# Side-chain substitutions in a minibinder against a Mogibacterium PHP domain protein

The starting design was a 69-residue minibinder that laid a five-stranded sheet against loops and a helix of its target, a PHP domain-containing protein from Mogibacterium. All structures and binding outcomes described here were computed, not measured.

Target sequence: MKIPESSWSRKFGLSVKKMNSREISERYRLIADYHTHTRYSKGLLVYYHGKGTIEENVAAAAAKGLQEIGITDHGPGHIFYGLNLSLLPDMRRDVAEAARKYPEVKIQLGVEANIIHSGNGLDVAPEDIEKFDFINAGYHHGVPKGDMIRNPICSAGIYPSGSRQQLENRNTEMALRAIYENPIRILTHPGDKGPFNMKEIGRACEARGTRLEINSRHSHLTAEEIRQTMNFDVTYVVSSDAHKPSQVGGVEAALERAEEAGLDFGRIINIKER

Starting binder: GRRRRLRIVKIFPDTDEDGENITIIVITIIDEDDPDDIKILVIFIHEKTGKIIIILFDPDENVLGVAFL

Predicted complex (target, then binder):
Amino acid sequence: MKIPESSWSRKFGLSVKKMNSREISERYRLIADYHTHTRYSKGLLVYYHGKGTIEENVAAAAAKGLQEIGITDHGPGHIFYGLNLSLLPDMRRDVAEAARKYPEVKIQLGVEANIIHSGNGLDVAPEDIEKFDFINAGYHHGVPKGDMIRNPICSAGIYPSGSRQQLENRNTEMALRAIYENPIRILTHPGDKGPFNMKEIGRACEARGTRLEINSRHSHLTAEEIRQTMNFDVTYVVSSDAHKPSQVGGVEAALERAEEAGLDFGRIINIKER
Amino acid sequence: GRRRRLRIVKIFPDTDEDGENITIIVITIIDEDDPDDIKILVIFIHEKTGKIIIILFDPDENVLGVAFL
């Protein structure tokens, strides 16, 4: 039976020095980025929240030597940036064209679905889930039925008397429903945008095989949230959350946070030791 | 000096946990000197009570401000 290096070092009184960013990048390489946005995450009016085309994101992945990229625009219930599901045929056409130009990159068309209190717990119905290669899911402000008032107010440090624990309970119930009722590959930036019980989230992800994201654009999972969840038999994904092609594959902040937390990098599924 | 433009984009219905109607008004504030750093002003109107909550977001949905009217 193979004992993890950090467990072995502690058992025999050895100290393992934490790696800096240069040491991490010299030892590990990213093989896939499963969280990127494109111009299909269109903003309000003429604003595009995602700046690149699908092809531009795929080209960036190819230039960085990634084996795989996920195209995961915001779910349709996001009132600021939600994708239009009627455009899925156009997205599939763009994916096919990009795949011909960059055959070295496996392209998976997905969505970053939004966790809500209604239906199956996501802003993507079960029949629409089947239209994607995979789904991620996360909590965002700006989604009706997602406690769209209380969570932003709580994030601003305003706590109605006696109600923060109640909001945490509601948010946790919402997330658990989504995890148990849907085939979520990656739970994106868990713990962000509202209070959550991260141990309950970790237990659910263990039960369902849902991976936990360490996000490079958001500061979640935090090092503490990683520590709260790493006692469960779960795996992690580092992601760029790229909103323009130049950010694709940019996971340095996520890896630094994983190192700060003391996470065994063998539990991060989308990196390899060089 | 920054130059900014306000645009009313959408009005949405929602409900609170008691089923009471809420009107959501979304306004995008575009900084013409940095158009990628938009701000999003959201006005929540509780139809039964007339209470108004205004929340200002950055592009990543971080809360920049809250007002109660």
């Amino acid at each position: 039976m193979k004992i993890p290096e950090s467990s072995w070092s502690r058992k025999f009184g050895l100290s393992v020095k934490k790696m800096n960013s240069r040491e991490i990048s010299e030892r590990y390489r990213l093989i896939a980025d499963y969280h990127t946005h494109t111009r299909y995450s269109k903003g309000l009016l003429v604003y595009y929240h995602g700046k690149g085309t699908i092809e531009e994101n795929v080209a960036a992945a190819a230039a960085k030597g990634l084996q795989e990229i996920g195209i995961t625009d915001h779910g349709p219930g996001h009132i600021f940036y939600g994708l239009n599901l009627s455009l899925l045929p156009d997205m599939r056409r763009d994916v096919a064209e990009a795949a011909r130009k960059y055959p070295e990159v496996k392209i998976q068309l997905g969505v970053e679905a939004n966790i809500i209190h209604s239906g199956n717990g996501l802003d993507v119905a079960p029949e629409d889930i089947e239209k994607f290669d995979f789904i991620n899911a996360g909590y965002h402000h700006g989604v009706p039925k997602g406690d769209m008032i209380r969570n932003p107010i709580c994030s601003a440090g305003i706590y109605p008397s006696g109600s923060r624990q109640q909001l945490e309970n509601r948010n946790t119930e919402m997330a658990l429903r989504a995890i148990y009722e849907n085939p979520i590959r990656i739970l994106t930036h868990p713990g962000d945008k509202g209070p959550f019980n991260m141990k309950e989230i970790g237990r659910a992800c263990e039960a369902r095989g849902t991976r936990l994201e360490i996000n490079s654009r958001h500061s979640h999972l935090t090092a503490e949230e990683i520590r709260q969840t790493m006692n469960f038999d779960v795996t992690y994904v580092v992601s760029s959350d790229a909103h323009k092609p130049s950010q694709v594959g940019g996971v340095e902040a996520a890896l630094e946070r994983a190192e700060e937390a003391g996470l065994d990098f063998g539990r991060i599924i989308n990196i390899k030791e060089r | 000096g920054r130059r900014r433009r306000l645009r009313i984009v959408k009005i949405f219905p929602d409900t609170d946990e008691d089923g009471e109607n809420i009107t959501i008004i979304v306004i995008t504030i575009i900084d013409e000197d940095d158009p990628d750093d938009i701000k999003i002003l959201v006005i929540f109107i509780h139809e039964k009570t007339g209470k108004i909550i205004i929340i200002l977001f950055d592009p990543d949905e971080n809360v920049l401000g809250v007002a109660f009217l």

The sheet's nonpolar side chains covered target loop residues L44, L45 and I79 to Y81, along with I149, P152 and I153 on the target helix. The binder loop from P59 to N62 added polar contacts with target H78, Y81, H141, K193 and R217. Each step made one substitution in the parent sequence, meaning the best design up to that point.

1. The D36->V variant was predicted to keep the binding strength of the parent sequence. In a binder loop, D36 had formed a salt bridge with target K51, whereas valine found no lasting partner, so the bridge appeared dispensable. As with every tie, the parent sequence was retained.

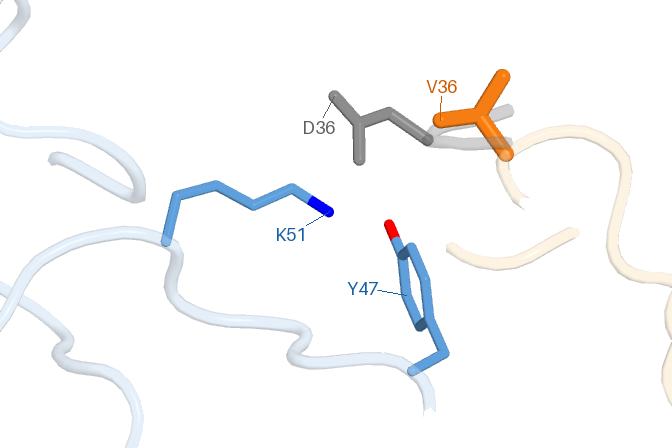
D36->V beside target Y47 and K51, with the old side chain gray, the new one orange and target residues blue. Throughout, dashed lines are the polar contacts of just the one model drawn; only those that persist from model to model count as bonds in the text.

2. Following V66->I, the binder was expected to bind as strongly as before. This fifth-strand position exchanged contact with target I158 for contact with target I153, one nonpolar partner for another.

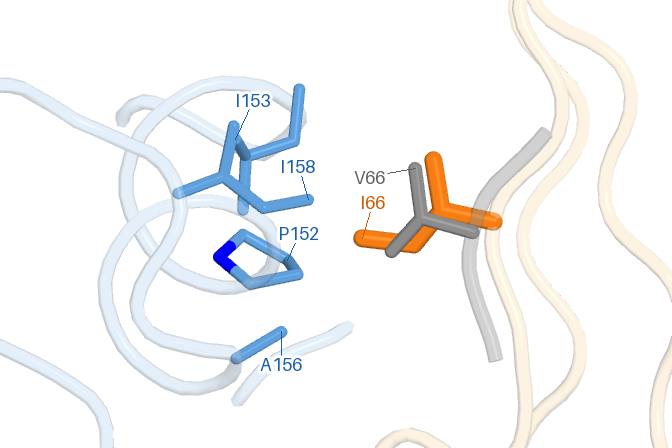
V66->I with target P152, I153, A156 and I158.

3. When D36->E was put into the binder, predicted affinity held. Glutamate preserved the charge but lost the bridge to target K51, again suggesting that this pairing contributed little.

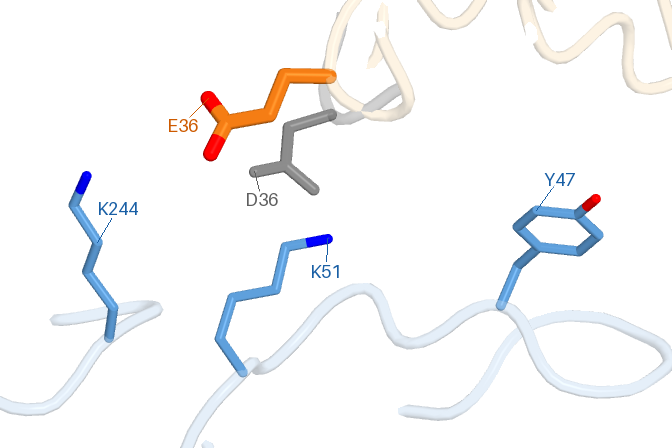
D36->E with target Y47, K51 and K244.

4. The modelled interaction of the D14->L variant gained strength, and this became the parent sequence. Both side chains lay against target P144 from the first strand. Leucine probably suited the nonpolar proline ring better than a carboxylate, which is costly to withdraw from water. Contacts also shifted elsewhere, including a new salt bridge from binder E17 to target R170.

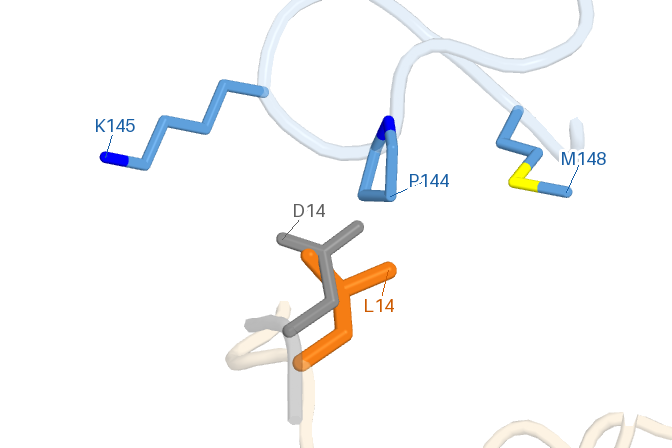
D14->L with target P144, K145 and M148.

5. Following V9->R, computed binding was about as strong as before. In this parent sequence, first-strand V9 had no persistent target contact. Arginine reached target L44, but to no evident advantage.

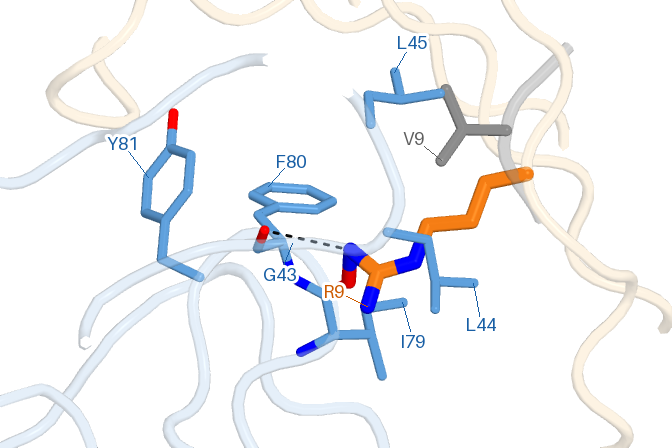
V9->R with target L44, L45, I79, F80 and Y81.

6. With I55->F in the binder, predicted affinity stayed level. On the fourth strand, isoleucine had touched target P152, and the larger ring reached target I149 and I153 as well. Binder I53 meanwhile lost its contact with target I153, so the packing may simply have been redistributed.

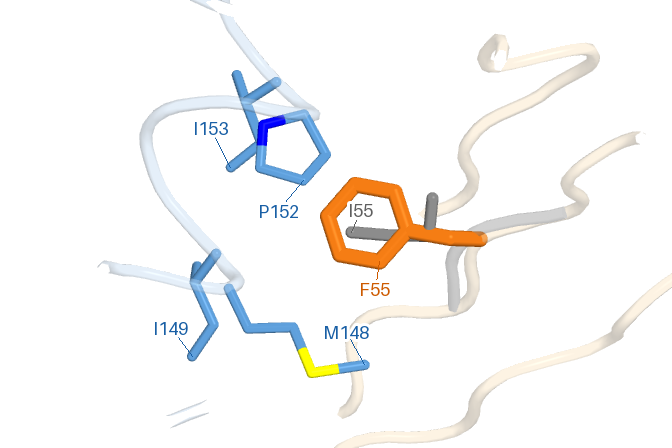
I55->F with target M148, I149, P152 and I153.

7. The F68->I variant matched the parent sequence in modelled strength. Phenylalanine on the fifth strand had spanned target I153 and I158, while the smaller isoleucine kept only I158, at no apparent cost.

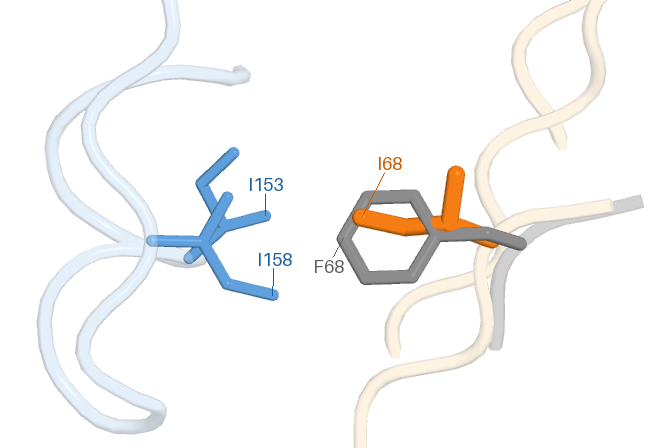
F68->I with target I153 and I158.

8. After F68->M, the binder was predicted to hold the target as firmly as before. Flexible methionine also retained only target I158. Together, the two substitutions suggested that this position did not need an aromatic ring.

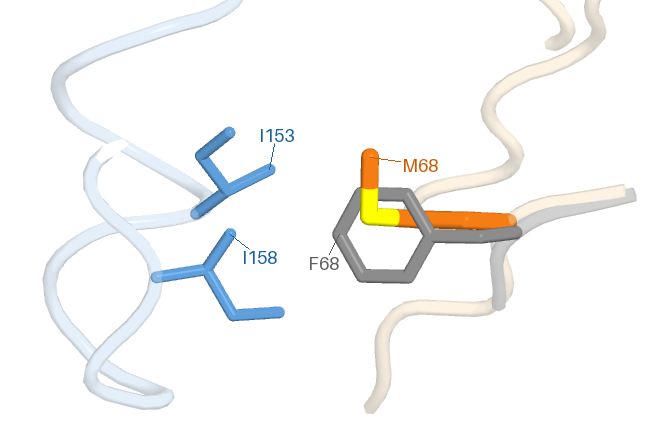
F68->M with target I153 and I158.

9. When T28->E was introduced, predicted affinity rose, and the substitution joined L14 in the parent sequence. Threonine on the second strand had rested against target L44. Glutamate lay along target L45 and V46 and formed hydrogen bonds with the backbone of V46 and Y47. Its longer reach probably let the carboxylate engage backbone NH groups, which even a hydrophobic loop can offer. Binder R7 also gained a hydrogen bond to that loop, and binder D18 a salt bridge with target R150.

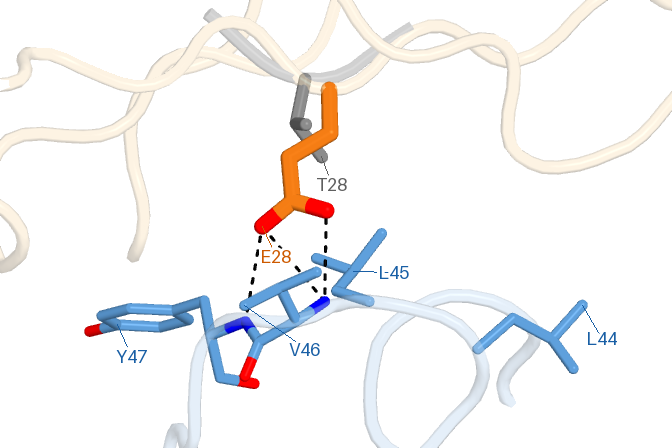
T28->E with target L44, L45, V46 and Y47.

10. The computed interaction of the P35->D variant kept the strength of the parent sequence. Proline and aspartate alike only grazed target Y47 from a binder loop, leaving the new charge little to act on.

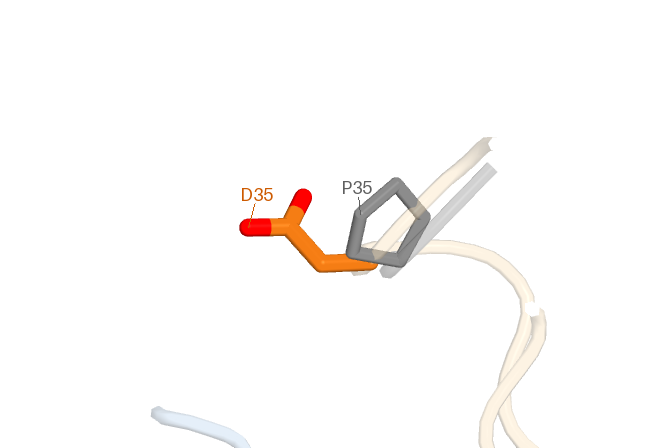
P35->D, with no target residue near enough to be drawn.

11. Following I22->Y, the binder was predicted to bind more strongly, and Y22 was carried forward. Isoleucine on the second strand had scarcely reached target I149, whereas tyrosine packed against it, plausibly covering more of that nonpolar side chain. Binder E17 also gained hydrogen bonds to the backbone of target G146 and D147, while giving up its bridge to target R150.

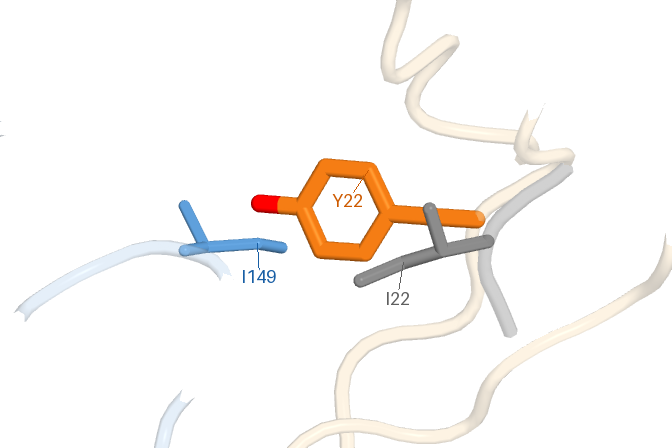
I22->Y with target I149.

12. With E61->Q in place, modelled affinity held. Both loop residues formed hydrogen bonds with target H78 and the backbone of target H141, and glutamine added packing against target H78 and F80. The negative charge therefore seemed unnecessary.

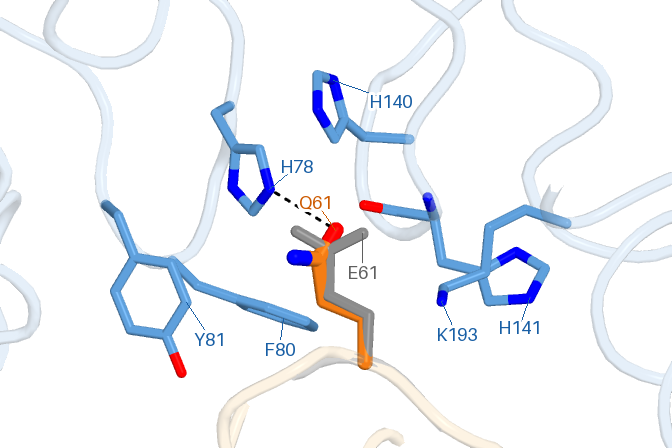
E61->Q with target H78, F80, H140 and H141.

13. The P35->M variant was expected to bind about as tightly as the parent sequence. Methionine brushed target V46 as well as Y47, but settled against neither, consistent with a position at the rim of the interface.

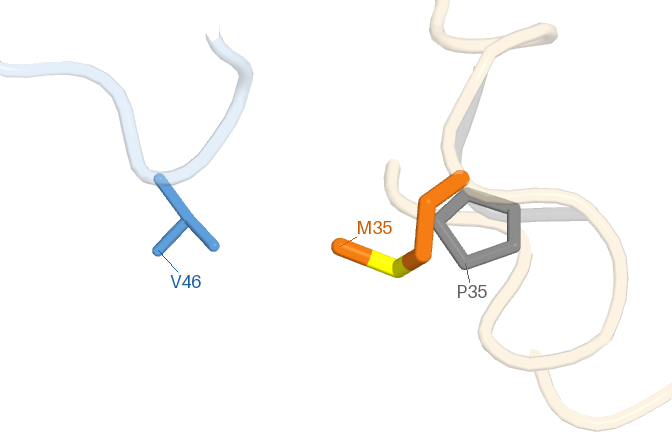
P35->M with target V46.

14. After F44->A, predicted binding remained as strong as before. The third-strand ring had covered target M148 and I149, and alanine kept only a glancing contact with I149. Binder F12 and L14 picked up contacts with target M148 and I149, respectively, which may have compensated.

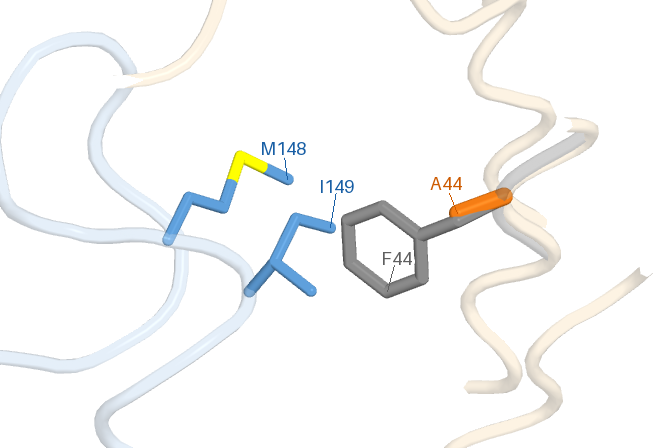
F44->A with target M148 and I149.

15. When D18->N was put into the binder, computed affinity fell, and the parent sequence kept D18. This loop aspartate had formed salt bridges with target R150 and R170, while asparagine, similar in size but neutral, made no stable contact. Charge was the likely requirement. Binder E17 regained a bridge to target R150 but lost its hydrogen bonds to the target backbone at G146 and D147, which may have added to the cost.

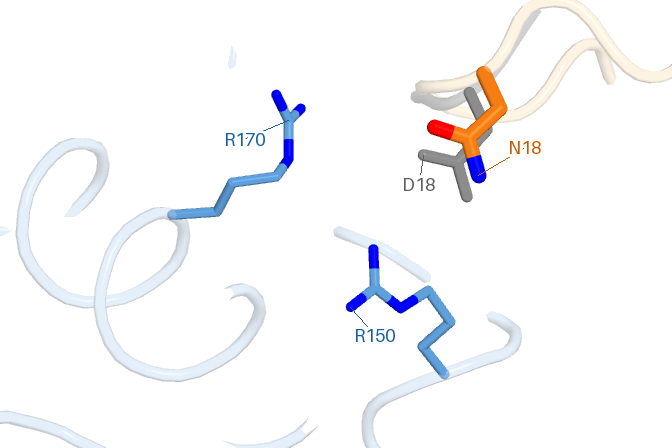
D18->N with target R150 and R170.

16. The Y22->F variant preserved the modelled strength of the parent sequence. Phenylalanine met target I149 as tyrosine had, implying that the gain in step 11 came from the ring rather than the hydroxyl.

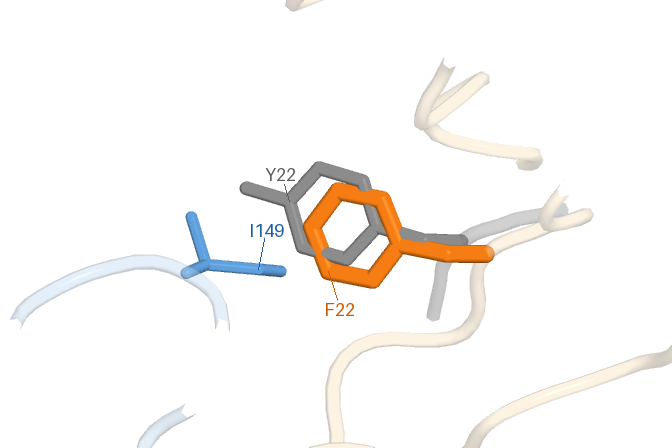
Y22->F with target I149.

17. Following F57->S, the binder was predicted to bind about as well as before. Fourth-strand F57 had contacted target F80, H141 and P152, and serine held none of them. Binder E61 made new contacts with target G142 and K193, but these did not clearly explain why losing the ring was tolerated.

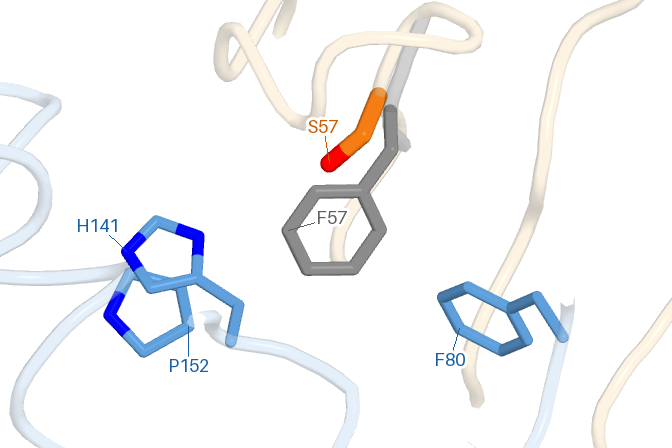
F57->S with target F80, H141 and P152.

The best design was the parent sequence established in step 11, carrying D14->L, T28->E and I22->Y. Its predicted binding was far better than that of the starting design, and its interface was modelled with confidence.

Final binder: GRRRRLRIVKIFPLTDEDGENYTIIVIEIIDEDDPDDIKILVIFIHEKTGKIIIILFDPDENVLGVAFL

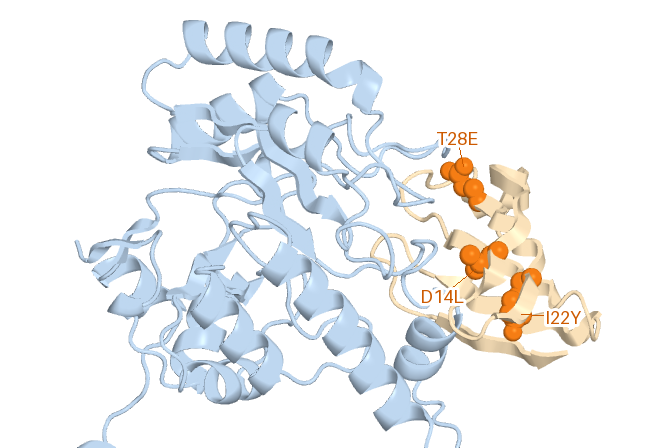
The whole final complex, with the target pale blue, the binder pale orange and the side chains that differ from the start as orange spheres.

Against this target, the predictions favored a largely nonpolar sheet with well-placed carboxylates. The preferred binder had leucine at position 14 against target P144 and an aromatic ring, tyrosine or phenylalanine, at 22 against target I149. It had glutamate at 28 to reach the backbone of target V46 and Y47, and aspartate at 18 to pair with target R150 and R170. Either glutamate or glutamine at 61 served target H78 and H141. Binder V26, I40 and V42 covered the patch around target F80, although their importance was not tested.

The predictions argued against neutralizing binder position 18, or returning to aspartate at 14, isoleucine at 22 or threonine at 28. Extra bulk at 9, 55 or 66 brought no expected benefit, nor did the substitutions at 35 and 36. The rings at 44, 57 and 68 could each be replaced singly without a predicted loss, but their removal together was never examined.